Biochemist: The target is a PepSY domain-containing protein from Gammaproteobacteria, possibly just one domain of it: MRKLLLVALAMCSATAFAGPECTTADKSEWLDQAKFQEQLKEQGYEIKVFKVTDGNCYEIYGWNSDKKKVEIYFNPVTGAPVKEEIED

The starting nanobody, numbered sequentially along its chain, is: EVQLVESGGGLVQAGGSLRLFCAASGFAFKDAPTAWLRQAPGKRREWVAYISISGLRLYADSVRDRFTISRDNAKNTVSLQMNSLKPEDTAIYFCAAHRSGTIDNPPADSSYSHWGQGTQVTVSS

Predicted structure:
Amino acid sequence: MRKLLLVALAMCSATAFAGPECTTADKSEWLDQAKFQEQLKEQGYEIKVFKVTDGNCYEIYGWNSDKKKVEIYFNPVTGAPVKEEIED
Amino acid sequence: EVQLVESGGGLVQAGGSLRLFCAASGFAFKDAPTAWLRQAPGKRREWVAYISISGLRLYADSVRDRFTISRDNAKNTVSLQMNSLKPEDTAIYFCAAHRSGTIDNPPADSSYSHWGQGTQVTVSS
């Protein structure tokens, strides 16, 4: 128990390598991936890469409507950005 | 000092349009997620619209397709175009922002660190 708890805690700490945690909601509550991507494209985003992360995020790499490079993590339940990086 | 100042409120007939503005001082809106929220008499404040630092726009279902949030980086303003107004849209409208970082829950009041004083919108039938 003590050794397994310490290993489990260390393994949980090792998940800090991954990006943000976006939701604990079951995947049945998540927005449809194809519809979500379509909504982004309707706003002028161009999606180069789309991922589902270990932190339960939708992640994109691509460009916004101003043609600036972006990396964005989204809460897949609400579609709200949790973390955004914008390059020039 | 960070300030947010709303303007453009007023009295308008149902079916009409109105444009609100939110001007920032002390920081640039392009570097801060910004939202519009509103509070009708006797009701809790509710989120209306959000614009992220990358330009993503989100809307409450009640205003989707009628309201448009926009950012003007040259003027350090965020605006809210309100079309097809209904009496139910009557409220004090607040501009809110989080100066540093990303907001992970735009509908929540606790996501925003800075608030304007509000501008009244009254929609008569």

Where does it sit?

Structural biologist: Its CDR2 and CDR3 loops meet a target strand around Glu84, the preceding loop and nearby Tyr45. All structures and binding outcomes here are computed, and none is measured.

Biochemist: In CDR2, Ile53 rests against the target's Glu84 and Ile86. Should I prioritize I53L?

Structural biologist: No, predicted binding falls sharply. No reliable pose emerges, so contacts cannot explain why such a conservative change costs so much.

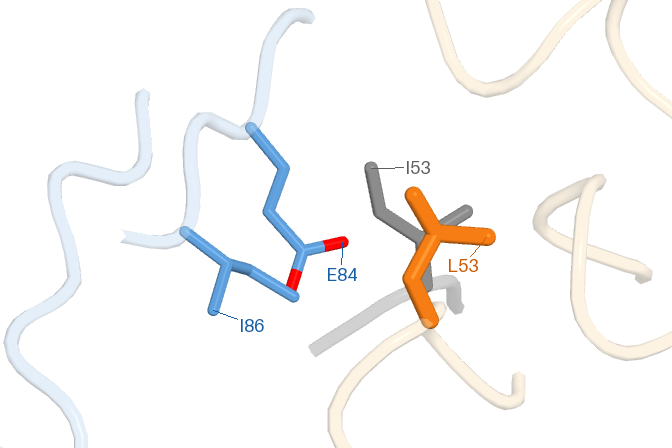
I53L beside target Glu84 and Ile86, with the old side chain gray, the new one orange and target residues blue. These views use one predicted model apiece and draw its polar contacts as dashes; the discussion ignores those that don't recur across predictions.

Biochemist: Pro107 in CDR3 has no lasting target contact. Does the P107F design bind more tightly?

Structural biologist: Yes, it is predicted to, and it becomes the working design. Phe107 lies against the target's Thr78 and Ala80. Covering that loop probably outweighs the packing that binder Thr102 and Asp104 lose on target Val82.

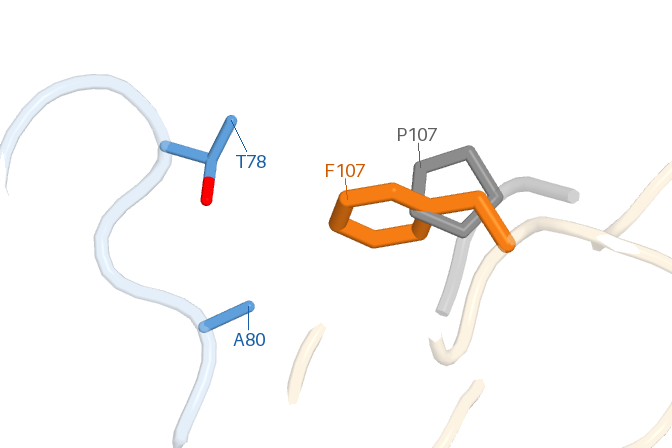
P107F beside target Thr78 and Ala80.

Biochemist: Phe29 in CDR1 also lacks a steady contact. Is the F29L design a stronger binder?

Structural biologist: No, it is predicted to be equivalent. Leucine stays off the target too, and Phe29 is kept.

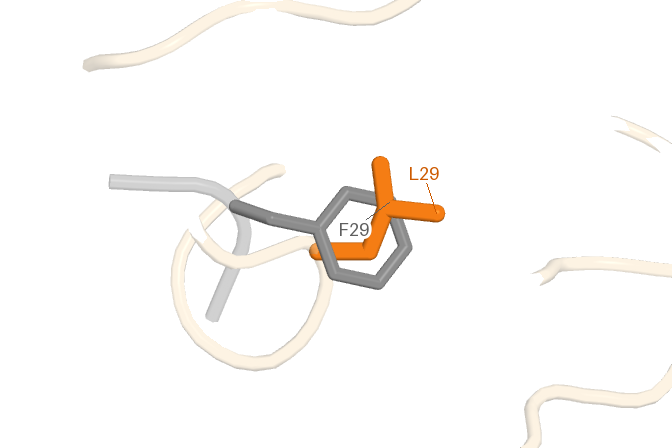
F29L, with no target residue close enough to draw.

Biochemist: In CDR2, Tyr50 touches target Pro81, while Ser54 hydrogen-bonds to target Tyr45 and Glu84. Is binding better after Y50F with S54A?

Structural biologist: No, it is predicted to be far worse. Phe50 keeps its contact, but Ala54 makes only backbone hydrogen bonds. Losing the serine hydroxyl is a plausible cause, though neither change is isolated.

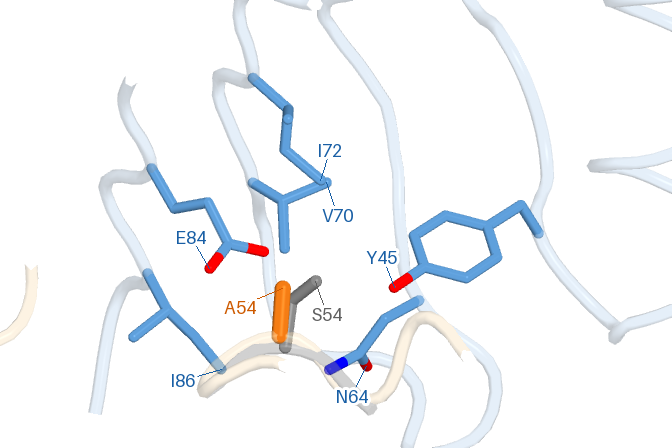
S54A among target Tyr45, Asn64, Glu84 and Ile86.

Biochemist: Leu56 in CDR2 contacts target Tyr45, Phe74 and Pro81, and Gly101 in CDR3 grazes target Glu84. Does L56F with G101N compromise binding?

Structural biologist: No, it is a predicted improvement, and both join the working design. Phe56 additionally reaches target Gln39, Leu40 and Gln43, while Asn101 hydrogen-bonds to the backbone of target Glu84. Fuller packing, the new bond or both may help.

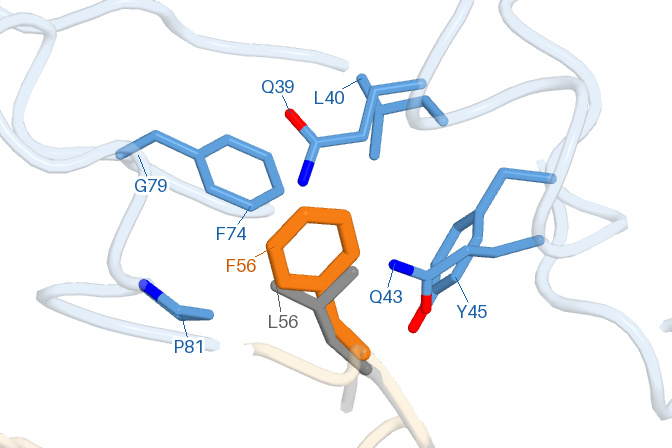
L56F among target Leu40, Gln43, Tyr45, Phe74 and Pro81.

Biochemist: Binder Ser54 and Phe56 both touch target Tyr45, and Thr102 is back against target Val82. Should I prioritize S54T, F56Y and T102K together?

Structural biologist: There is no particular reason to, as predicted binding is unchanged, and none is kept. Thr54 preserves the hydroxyl bonds, Tyr56 keeps most of the ring contacts, and Lys102 shifts to target Lys83. The main chemistry seems to survive.

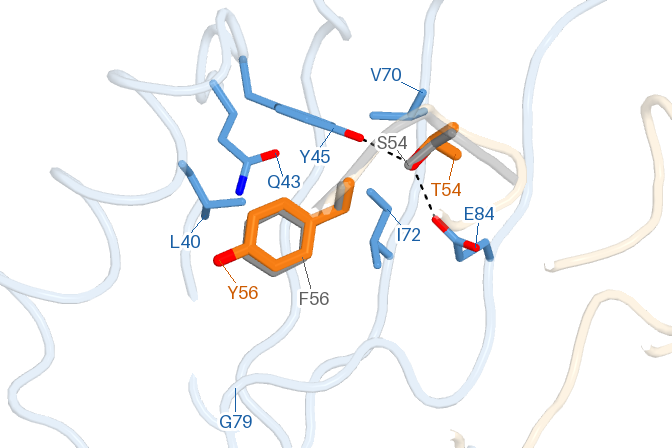
F56Y and S54T among target Leu40, Gln43, Tyr45 and Glu84.

Biochemist: Ile103 in CDR3 pairs backbone to backbone with target Val82. Does the I103L design bind more tightly?

Structural biologist: No, about as tightly in the prediction, so Ile103 stays. Leucine makes the same hydrogen bond, which presumably depends little on the side chain.

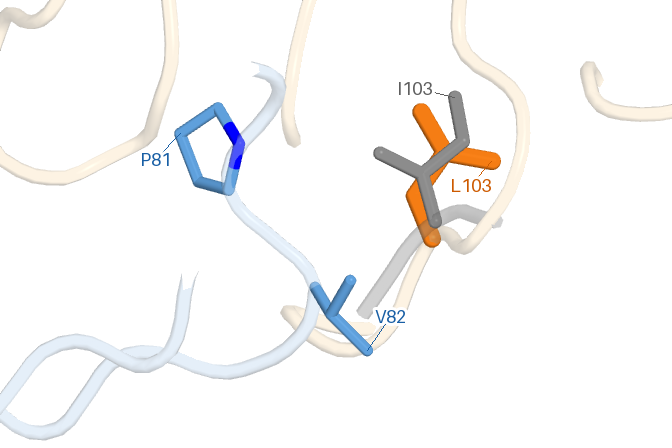
I103L beside target Pro81 and Val82.

Biochemist: S54W replaces the serine bonded to target Tyr45 and Glu84, and P106G removes a CDR3 proline resting on target Ala80. Is that design stronger?

Structural biologist: No, it is predicted to be much weaker, with no dependable pose. Tryptophan may crowd the site, or glycine may loosen the loop.

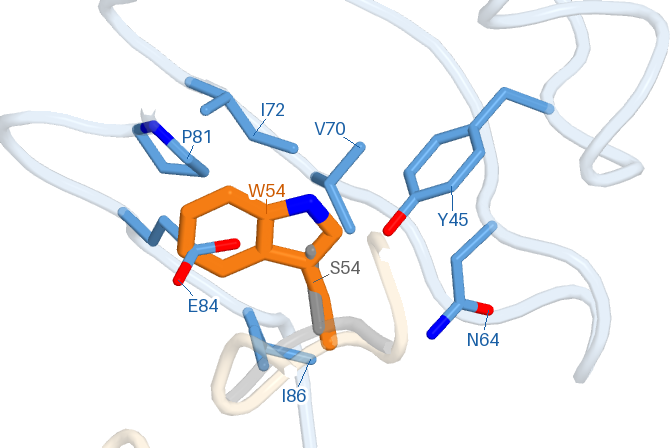
S54W laid onto the earlier design's pose, among target Tyr45, Asn64, Glu84 and Ile86.

Biochemist: Binder Tyr50 touches target Pro81, Ile53 meets target Glu84 and Ile86, and Thr102 meets target Val82. Is binding better after Y50F, I53L and T102Y?

Structural biologist: Better, yes, by prediction, and all three enter the working design. Phe50 and Tyr102 keep those partners, while Leu53 retains only Glu84. Binder Asn101 gains hydrogen bonds to target Glu85 and the Glu84 backbone. No single change can take credit, but the earlier penalty for I53L apparently depends on context.

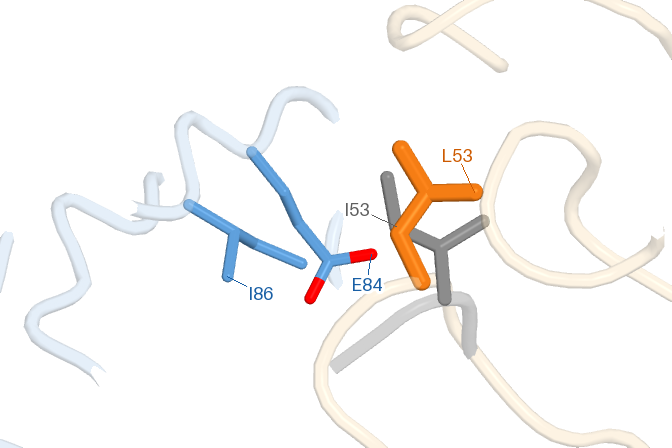
I53L beside target Glu84 and Ile86.

Biochemist: In CDR3, Tyr102 covers target Val82, and Phe107 covers target Thr78 and Ala80. Does Y102T with F107R compromise binding?

Structural biologist: Yes, the predicted loss is large. Thr102 only brushes the target, Arg107 hydrogen-bonds to the Thr78 backbone, and binder Asn101 loses its bonds to target Glu84. A new polar contact seems a poor substitute for the aromatic packing.

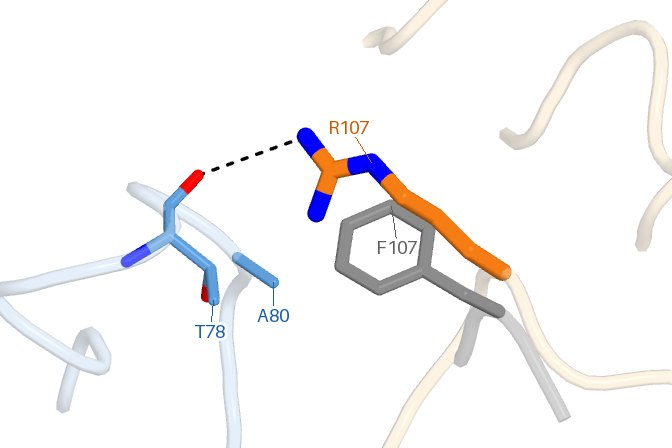
F107R beside target Thr78 and Ala80.

Biochemist: Leu58 in CDR2 leans on target Ala80. Should I prioritize L58H?

Structural biologist: No, predicted binding falls. Histidine holds no steady contact, suggesting that this small nonpolar patch suits leucine better.

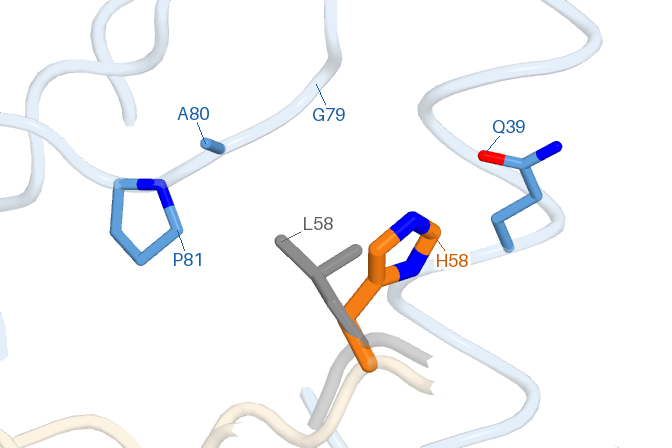
L58H near target Gln39, Gly79, Ala80 and Pro81.

Biochemist: Binder Phe50 touches target Pro81, and the backbone of binder Arg57 bonds to target Gln43. Does F50Y with R57K bind more tightly?

Structural biologist: No, modelled binding is about the same, and neither is kept. Tyr50 only skims Pro81, while Lys57 retains the backbone bond, which probably has no need of arginine.

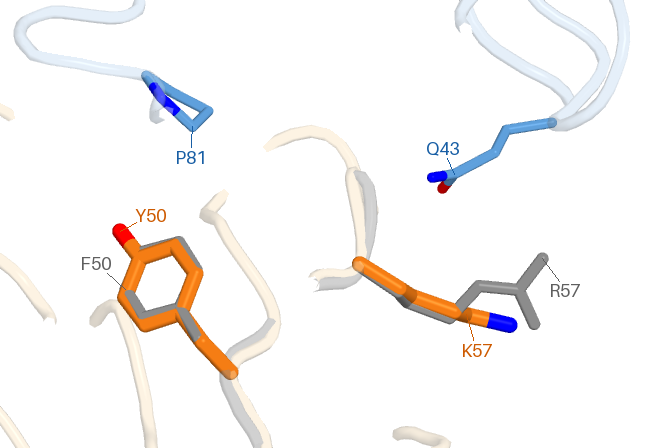
R57K and F50Y beside target Gln43 and Pro81.

Biochemist: Ser52 in CDR2 sits against target Pro81 and hydrogen-bonds to target Glu84. Is the S52H design stronger?

Structural biologist: No, it is predicted to be far weaker. It has no convincing pose, perhaps because the ring cannot fit where serine does.

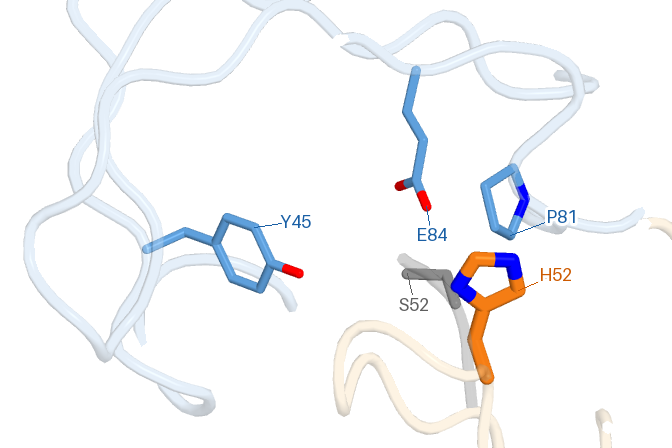
S52H among target Tyr45, Pro81 and Glu84.

Biochemist: Is binding better after S52T, at that same serine?

Structural biologist: No, the prediction is far worse. Thr52 keeps the hydrogen bond, but binder Phe50 and Leu53 lose their packing, and Asn101 loses its backbone pairing. Although binder Ile103 gains contacts, even an added methyl group seems to disturb the neighbours.

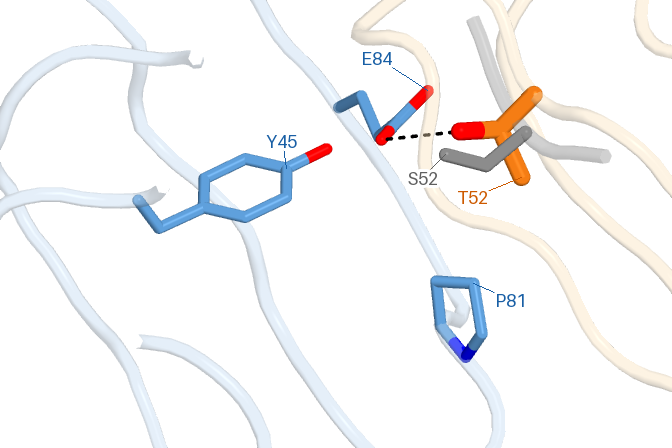
S52T among target Tyr45, Pro81 and Glu84.

Biochemist: Binder Phe107 lies over target Thr78 and Ala80. Does F107S compromise binding?

Structural biologist: Yes, severely in the prediction. Serine makes no lasting contact, and this lone change supports the idea that the ring's packing matters.

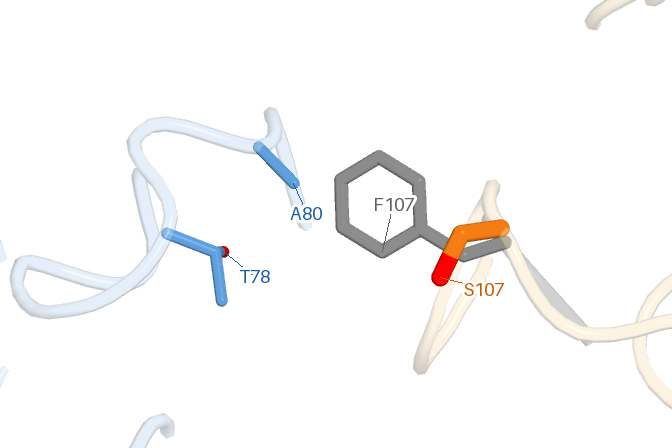
F107S beside target Thr78 and Ala80.

Biochemist: Binder Ser54 bonds to target Tyr45 and Glu84, and through its backbone to target Asn64. Should I prioritize S54L?

Structural biologist: No, expected binding drops steeply. Leu54 lies along target Glu84, Glu85 and Ile86, keeping only its backbone bond to Glu84, and binder Phe56 loses its bond to Tyr45. Nonpolar bulk apparently cannot replace that polar network.

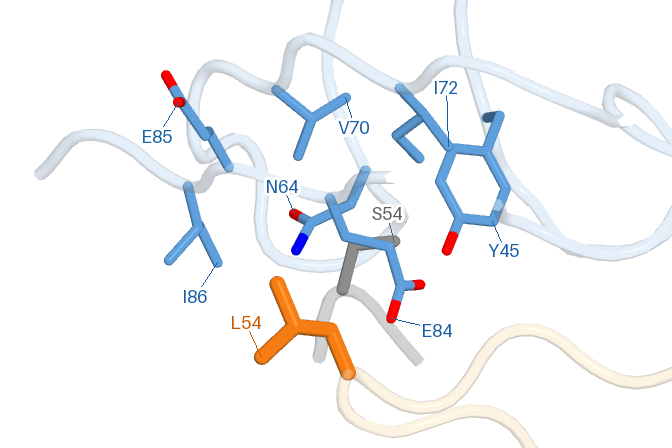
S54L among target Tyr45, Asn64, Glu84, Glu85 and Ile86.

Biochemist: F50M, S54M and Y102I replace that serine and the rings touching target Pro81 and Val82. Does this design bind more tightly?

Structural biologist: No, much less tightly by prediction. Met50 still touches Pro81, Ile102 moves to target Lys83, and binder Asn101 loses its bond to target Glu85. Met54 reaches target Val70 and Ile72 but lacks the hydroxyl bonds. That fits the other changes at 54, though all three could contribute.

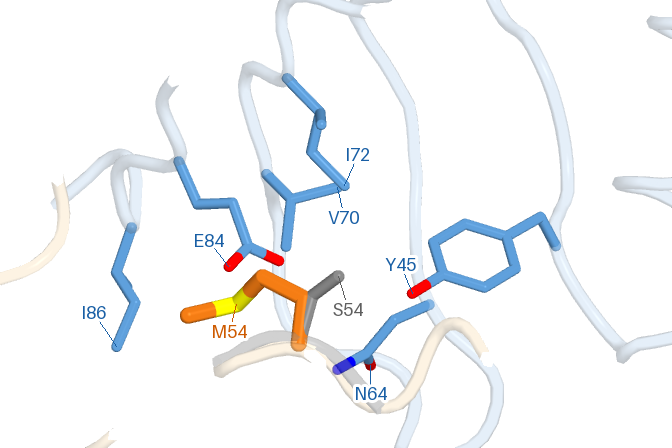
S54M among target Tyr45, Val70, Ile72 and Glu84.

Biochemist: Which design comes out best overall?

Structural biologist: The one carrying Y50F, I53L, L56F, G101N, T102Y and P107F. Its interface is confidently modelled, and it is predicted to bind far better than the start: EVQLVESGGGLVQAGGSLRLFCAASGFAFKDAPTAWLRQAPGKRREWVAFISLSGFRLYADSVRDRFTISRDNAKNTVSLQMNSLKPEDTAIYFCAAHRSNYIDNPFADSSYSHWGQGTQVTVSS

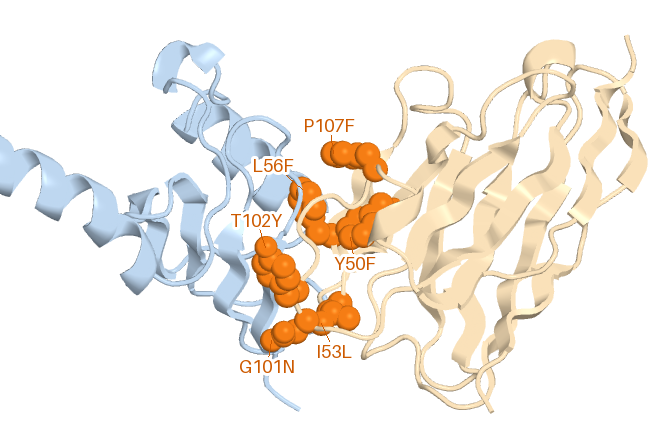
The final complex, with the target pale blue, the binder pale orange and side chains that differ from the start as orange spheres.

Biochemist: So what does this target want from a binder?

Structural biologist: The predictions favor small hydroxyl residues in CDR2 facing target Glu84 and Tyr45: serine at 52, and serine or threonine at 54. Around them they favor nonpolar packing, with binder Phe107 and Leu58 on the target loop around Ala80. An aromatic ring at binder position 56, Asn101 bonding along the target strand, and Tyr102 also belong to the best design, though each arrives with other changes.

Binder positions 29, 50, 57 and 103 appear to tolerate conservative changes, while 53 depends on context. The predictions argue against enlarging 52, removing the hydroxyl at 54, or putting polar side chains at 58 and 107.